Scientist: How does an antibody grip a largely helical surface where charged side chains and histidines mingle with small nonpolar ones? The target is a DUF2218 domain-containing protein from Pseudomonadaceae.

Target sequence: MTIDLARAVHIVEKAFLPLHGEVREDPSDASFSFAVTDGSQVLASVAHVARSQYSHAGHLAALIERTRLELAHDGHLLEPWSMPG

Starting antibody Fv: VH: QVQLQQSGPRLVRPSQTLSLTCAISGDSISKIGIDWSWIRQSPSRGLEWLGRTFYASRWINDYAVSVKSRITVNPDTSRNQFTLQLNSVTPEDTALYYCARQSVDRREDETGAFQYWGQGTLVTVSS VL: QSALTQPASVSGSPGQSITISCTGTSSDIGKSNEVNWYQQHPDKAPKVLLYEVSKRASGVSSRFSGSKSGNTASLTISGLQAEDQADYHCSSFTDDDTMVFGGGTKLTVL

Modelled complex:
Amino acid sequence: MTIDLARAVHIVEKAFLPLHGEVREDPSDASFSFAVTDGSQVLASVAHVARSQYSHAGHLAALIERTRLELAHDGHLLEPWSMPG
Amino acid sequence: QVQLQQSGPRLVRPSQTLSLTCAISGDSISKIGIDWSWIRQSPSRGLEWLGRTFYASRWINDYAVSVKSRITVNPDTSRNQFTLQLNSVTPEDTALYYCARQSVDRREDETGAFQYWGQGTLVTVSS
Amino acid sequence: QSALTQPASVSGSPGQSITISCTGTSSDIGKSNEVNWYQQHPDKAPKVLLYEVSKRASGVSSRFSGSKSGNTASLTISGLQAEDQADYHCSSFTDDDTMVFGGGTKLTVL
């Protein structure tokens, strides 16, 4: 089962609570970029996520979990999260 | 220096199962963000991706629609290798078979491409 | 037939520029950020040349460049050299989690 761009964006937007997942999608090449923010402060950013990196749930989950781990190592508290569906 | 070494028989009879093995050195088969694929090449069809296996909390397999009913790709973590089994072969399965490694980890070079290939195994399906 | 269409052959003289096209659909080329190009010399496995449409693999000359417009990706080789004589394959990662390849293009250097 594949994850399309719109669903990947939706998942990333909810993956970093209580922080905000701010996603910019590029439908012209099916890529997206995202930043994890606290107010106006950008705490992490990931550019140009390609289709092979998000189309399978296992790969998208690994990307999100690595980003969450980096935030936790920097001292940011995150709510528990698991890959939907 | 990742290396992929293929082995397996080069002649298979129609209706039998084609079995090939790809042994990995310089990398772990269970490394996160790495896909292990089989690809074949013939003059009439060119390069054709057959399927992959990868580890993400569990072993996952994805197969091309054209072979999905006949293919299995199995990882073997104890021997650091993966296998191709293609059932019910016909002469149309005659091809040069490659194993290949693809990274989806953004920290690696050539992300998304098949950076490393085995040496290839020409398999003939004939009676 | 191959999922992606490439010309069967192209030719050029040393020093010239040539372009190889790779045409598909919106789902495999038009909206893809992972069009890759491979060079394959006789009796050798393919070697990655370009990835993510236009990024050069390690050690690949700047004579090789890639682009995409609509449903067509292009590989351009400038300053053509004898060792560029090879088969060239495009590939893309589709929206249904599979990899597809073009039929391949044989480049002849005169």

Colleague: The structures and binding effects here are all computed, not measured. H: and L: mark the binder's heavy and light chains, target residues have no prefix, and numbering is sequential along each chain.

Scientist: L:Phe93 rests against the target's Arg51 and Ser52. Does L:F93D weaken binding?

Colleague: Yes, predicted binding falls far below that of the start, and no reliable bound arrangement emerges. A short, charged aspartate probably cannot replace the ring's broad surface.

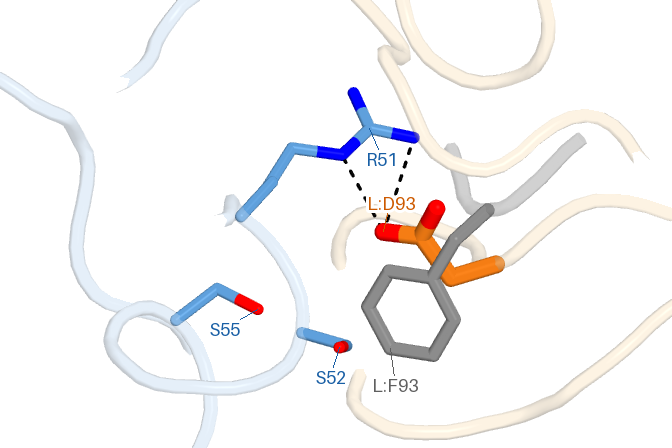
L:F93D beside Arg51, Ser52 and Ser55, with the old side chain gray, the new one orange and target residues blue. The close-ups each come from a single predicted structure, whose polar contacts are dashed; some don't hold up in repeat predictions, and the text doesn't count them.

Scientist: H:Asp35 hydrogen-bonds to His59. Does H:D35P favour binding or disfavour it?

Colleague: It strongly disfavours it in the prediction, leaving the binder's placement uncertain. Proline's side chain cannot make that bond and may also distort the backbone.

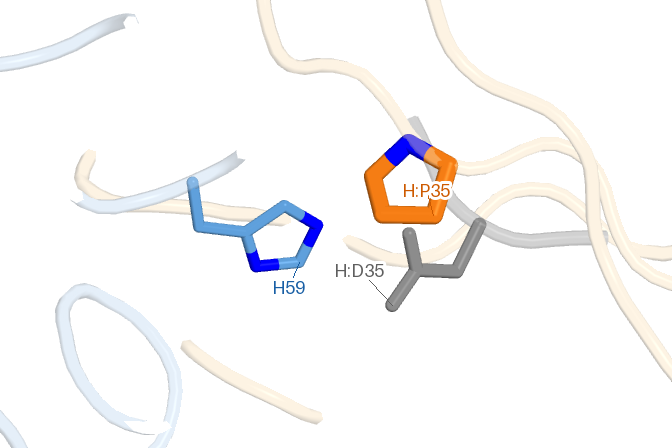
H:D35P beside target His59.

Scientist: H:Gly33 has no consistent target contact. True or false: with H:G33F, the design binds less well than the start.

Colleague: False; it is predicted to bind far better and becomes the running best. The ring lies against Ala62, Leu63 and Arg66, probably covering nonpolar helix surface that glycine leaves bare. H:Arg107 also gains a salt bridge to Glu70.

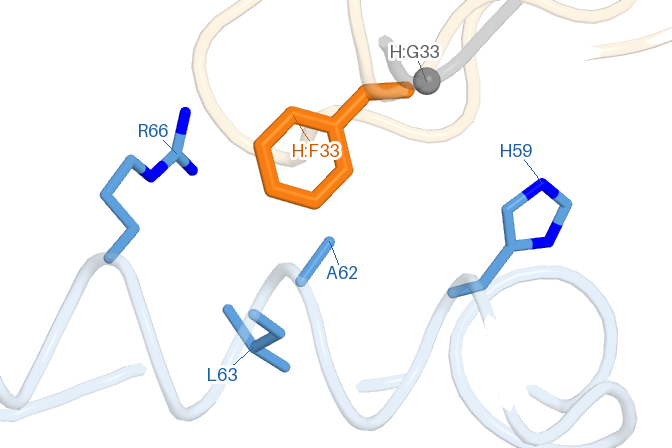
H:G33F with target His59, Ala62, Leu63 and Arg66.

Scientist: H:Asp105 forms a salt bridge with Arg66. Is H:D105W expected to enhance or reduce affinity?

Colleague: It is expected to reduce it. Tryptophan reaches Leu63, but the bridge goes, H:Val104 leaves Ser52, and H:Arg106 releases His48. The new nonpolar contact apparently cannot repay those losses.

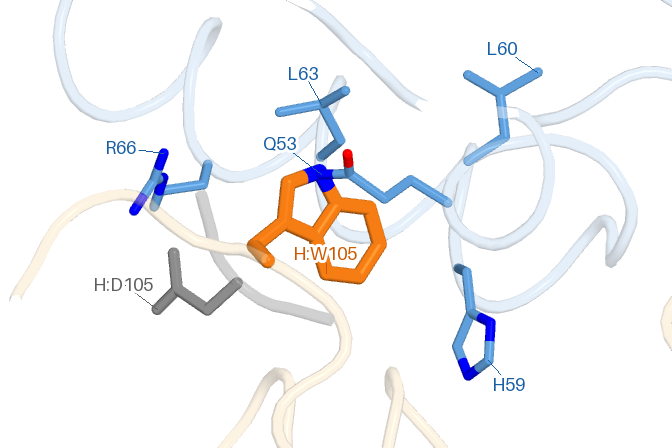
H:D105W with target Gln53, His59, Leu60, Leu63 and Arg66.

Scientist: H:Arg106 touches His48 and Gln53 and hydrogen-bonds to the His48 backbone. Briefly, what is the expected effect of H:R106K?

Colleague: Essentially none, so arginine stays. Lysine makes the same contacts, suggesting that either long, positive side chain serves.

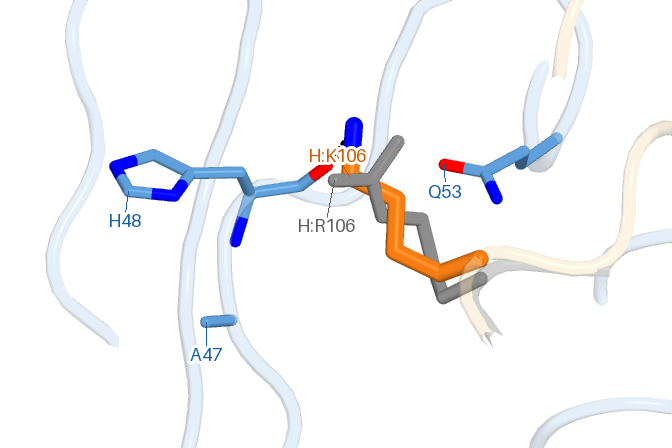
H:R106K with target Ala47, His48 and Gln53.

Scientist: Back to L:Phe93, against Arg51 and Ser52. Is L:F93R likely to make the binder stickier?

Colleague: No, it is predicted to be far less sticky, with no dependable docking. Arg51 may repel arginine, but since aspartate also fares badly, losing the ring is the likelier shared cause.

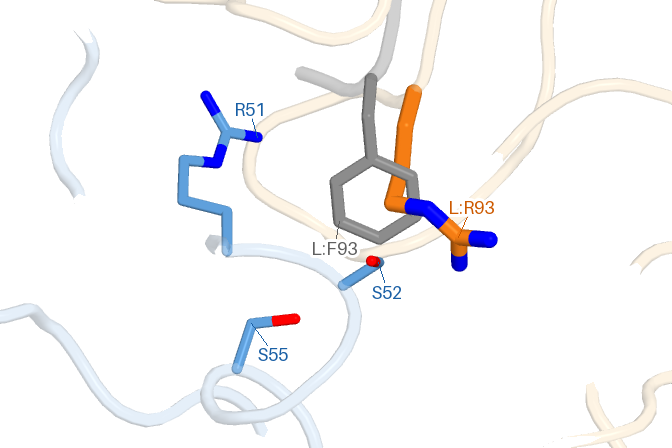
L:F93R with target Arg51, Ser52 and Ser55.

Scientist: Does H:D35Q, replacing the aspartate bonded to His59, weaken binding?

Colleague: Yes, greatly, as modelled. Glutamine only grazes His59. Neighbouring contacts shift too: H:Phe33 trades Leu63 for His59, which H:Val104 loses. Taken with proline, this suggests the position needs aspartate's particular reach and charge.

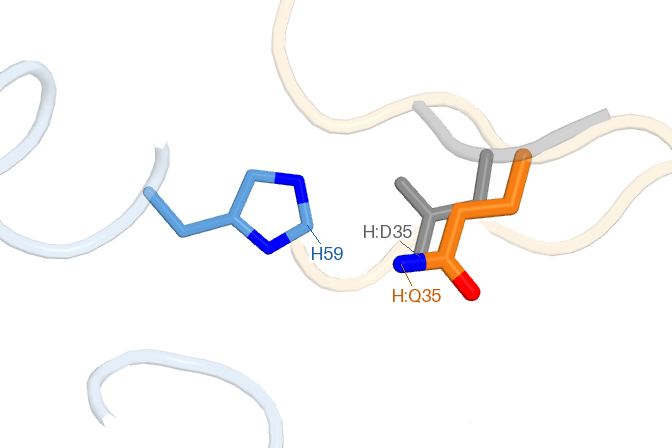
H:D35Q beside target His59.

Scientist: H:Ile60 leans on His56. Does H:I60Y favour binding or disfavour it?

Colleague: It is predicted to favour it, and this design becomes the running best. Tyrosine keeps His56 and reaches Gly58, although L:Lys31 and L:Asp95 lose contact with Arg51. A flat ring plausibly fits where glycine leaves the target's backbone accessible.

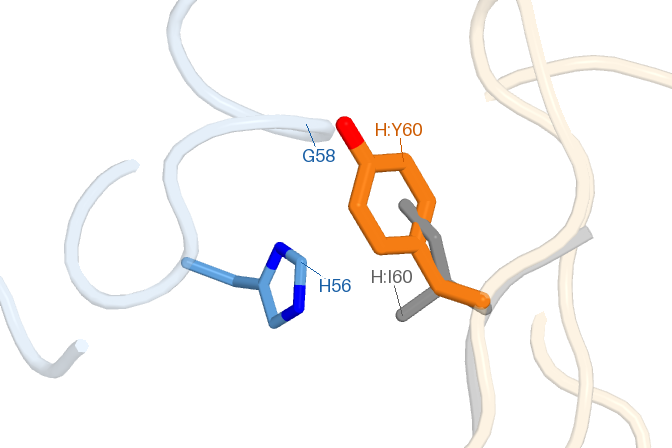
H:I60Y with target His56 and Gly58.

Scientist: H:Val104 touches Ser52 and His59, and its backbone hydrogen-bonds to Gln53. True or false: H:V104F binds less well than the running best.

Colleague: False; computed binding is about equal, and valine stays. Phenylalanine keeps Ser52 and His59 but loses the backbone bond. Elsewhere, gains such as H:Asp62 bonding to His56 may offset lost light-chain contacts with Arg51 and Ser55.

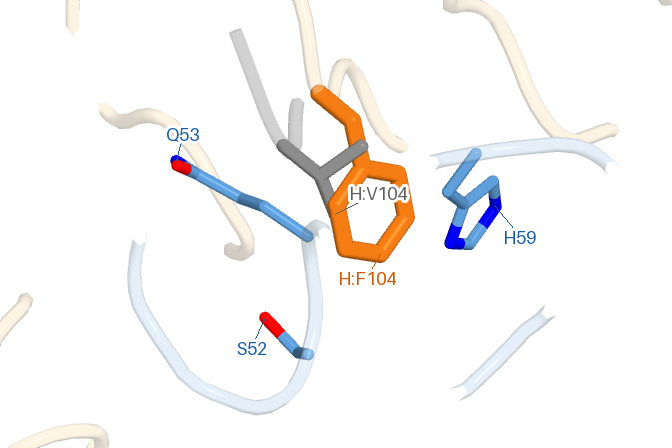
H:V104F with target Ser52, Gln53 and His59.

Scientist: H:Thr111 makes no lasting contact with the target. Should H:T111F enhance or reduce affinity?

Colleague: It is expected to enhance it, so the swap joins the running best. The ring settles against Ala50 and Gln53, probably spanning a gap threonine cannot. L:Ser32 also meets Arg51, while H:Val104 leaves Ser52.

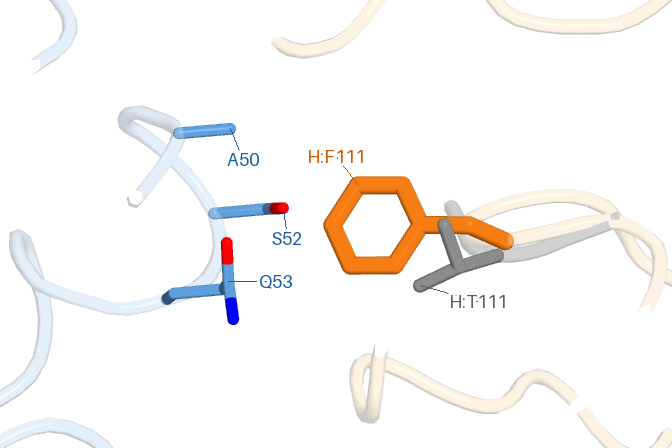
H:T111F with target Ala50, Ser52 and Gln53.

Scientist: With H:Phe111 now on Ala50 and Gln53, what is the short answer for H:F111Y?

Colleague: It is expected to diminish binding. Tyrosine loses those contacts and merely brushes His48, and the backbone bond from H:Val104 to Gln53 disappears. The added hydroxyl may be hard to accommodate, displacing the ring.

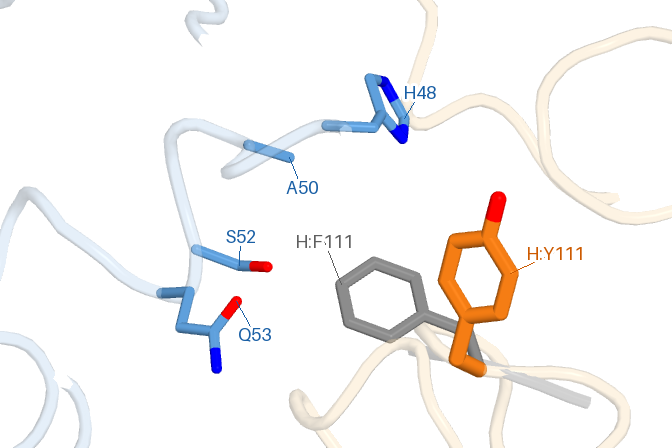
H:F111Y with target His48, Ala50, Ser52 and Gln53.

Scientist: L:Glu34 touches Ala50 and Ser52, hydrogen-bonding to the Arg51 and Ser52 backbone and the Ser52 side chain. Is L:E34F likely to make the binder stickier?

Colleague: No, far less sticky by prediction, and no trustworthy complex emerges. Phenylalanine cannot make those bonds and probably leaves the target's polar groups without partners.

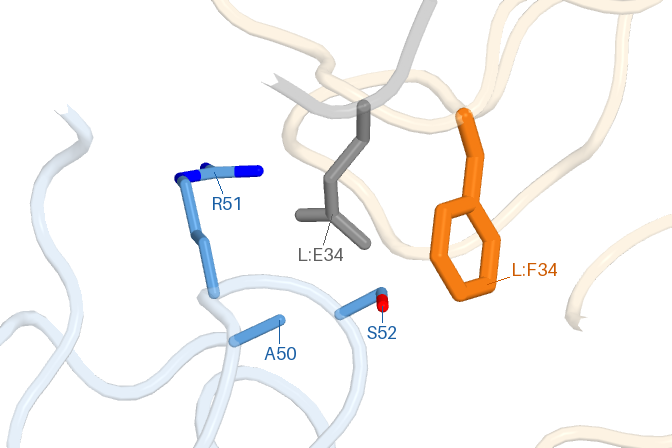
L:E34F with target Ala50, Arg51 and Ser52.

Scientist: H:Asp105 still pairs with Arg66. Does H:D105F weaken binding?

Colleague: Yes, the predicted drop is large. The ring contacts Arg66 without a salt bridge, and H:Arg107 loses Arg66 and Glu70, although hydrogen bonds appear elsewhere. Both aromatic swaps here suggest that the negative charge matters.

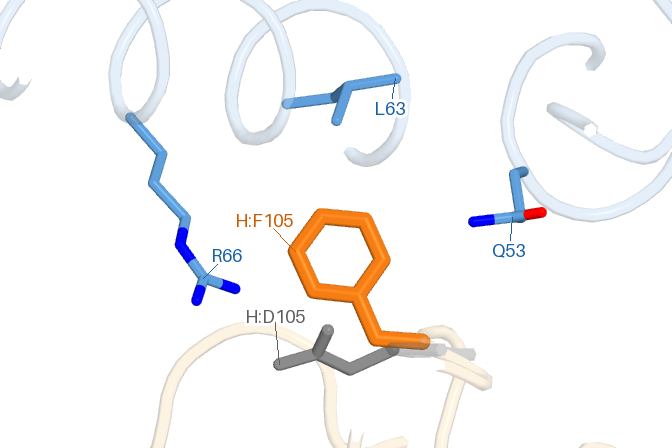
H:D105F with target Gln53, Leu63 and Arg66.

Scientist: L:Asp97 touches Thr2 and Ser55, hydrogen-bonding to the latter. Does L:D97H favour binding or disfavour it?

Colleague: Neither, it seems from the prediction, so aspartate stays. Histidine contacts His56 instead, perhaps an even trade.

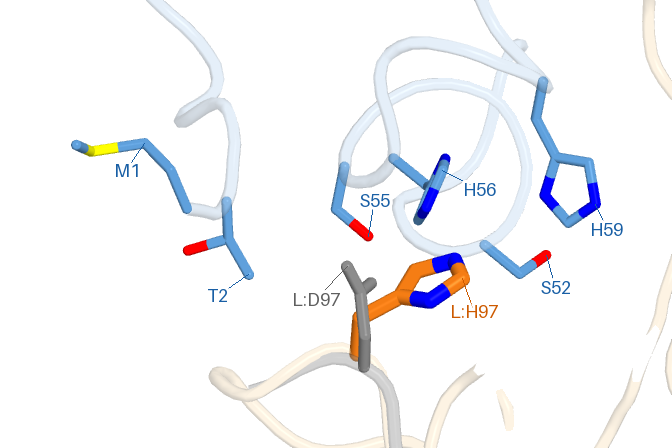
L:D97H with target Met1, Thr2, Ser52, Ser55, His56 and His59.

Scientist: H:Tyr60 lies against His56 and Gly58. True or false: with H:Y60F, the design no longer binds as well as the running best.

Colleague: False; it is predicted to bind about as well, and tyrosine stays. Phenylalanine keeps the same contacts, so the ring probably matters more than the hydroxyl.

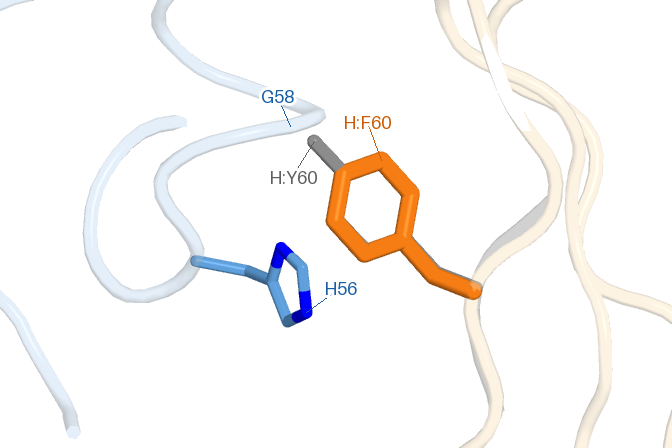
H:Y60F with target His56 and Gly58.

Scientist: Which design is best overall?

Colleague: The one carrying H:G33F+H:I60Y+H:T111F, predicted to bind far better than the start, with a confidently modelled interface.

Its sequence: VH: QVQLQQSGPRLVRPSQTLSLTCAISGDSISKIFIDWSWIRQSPSRGLEWLGRTFYASRWYNDYAVSVKSRITVNPDTSRNQFTLQLNSVTPEDTALYYCARQSVDRREDEFGAFQYWGQGTLVTVSS VL: QSALTQPASVSGSPGQSITISCTGTSSDIGKSNEVNWYQQHPDKAPKVLLYEVSKRASGVSSRFSGSKSGNTASLTISGLQAEDQADYHCSSFTDDDTMVFGGGTKLTVL

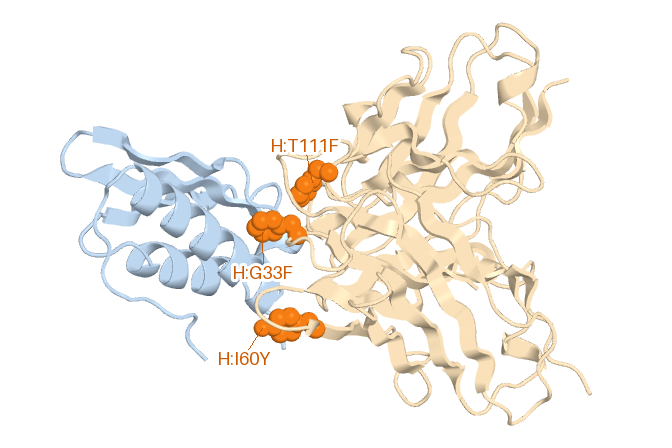
The whole final complex, target pale blue and binder pale orange, with side chains that differ from the start as orange spheres.

Scientist: What does this target want from a binder?

Colleague: The predictions favour rings that add contact without removing a polar anchor: H:Phe33 on Ala62, Leu63 and Arg66, tyrosine or phenylalanine at H:60 on His56 and Gly58, and H:Phe111 on Ala50 and Gln53. They also favour keeping L:Phe93 against Arg51 and Ser52, along with the acidic anchors: H:Asp35 for His59, H:Asp105 for Arg66, and L:Glu34 for the Arg51 and Ser52 backbone.

H:104, H:106 and L:97 tolerate the swaps considered, without clear gain. The predictions argue against charge at L:93, tyrosine at H:111, proline or glutamine at H:35, and rings in place of H:Asp105 or L:Glu34.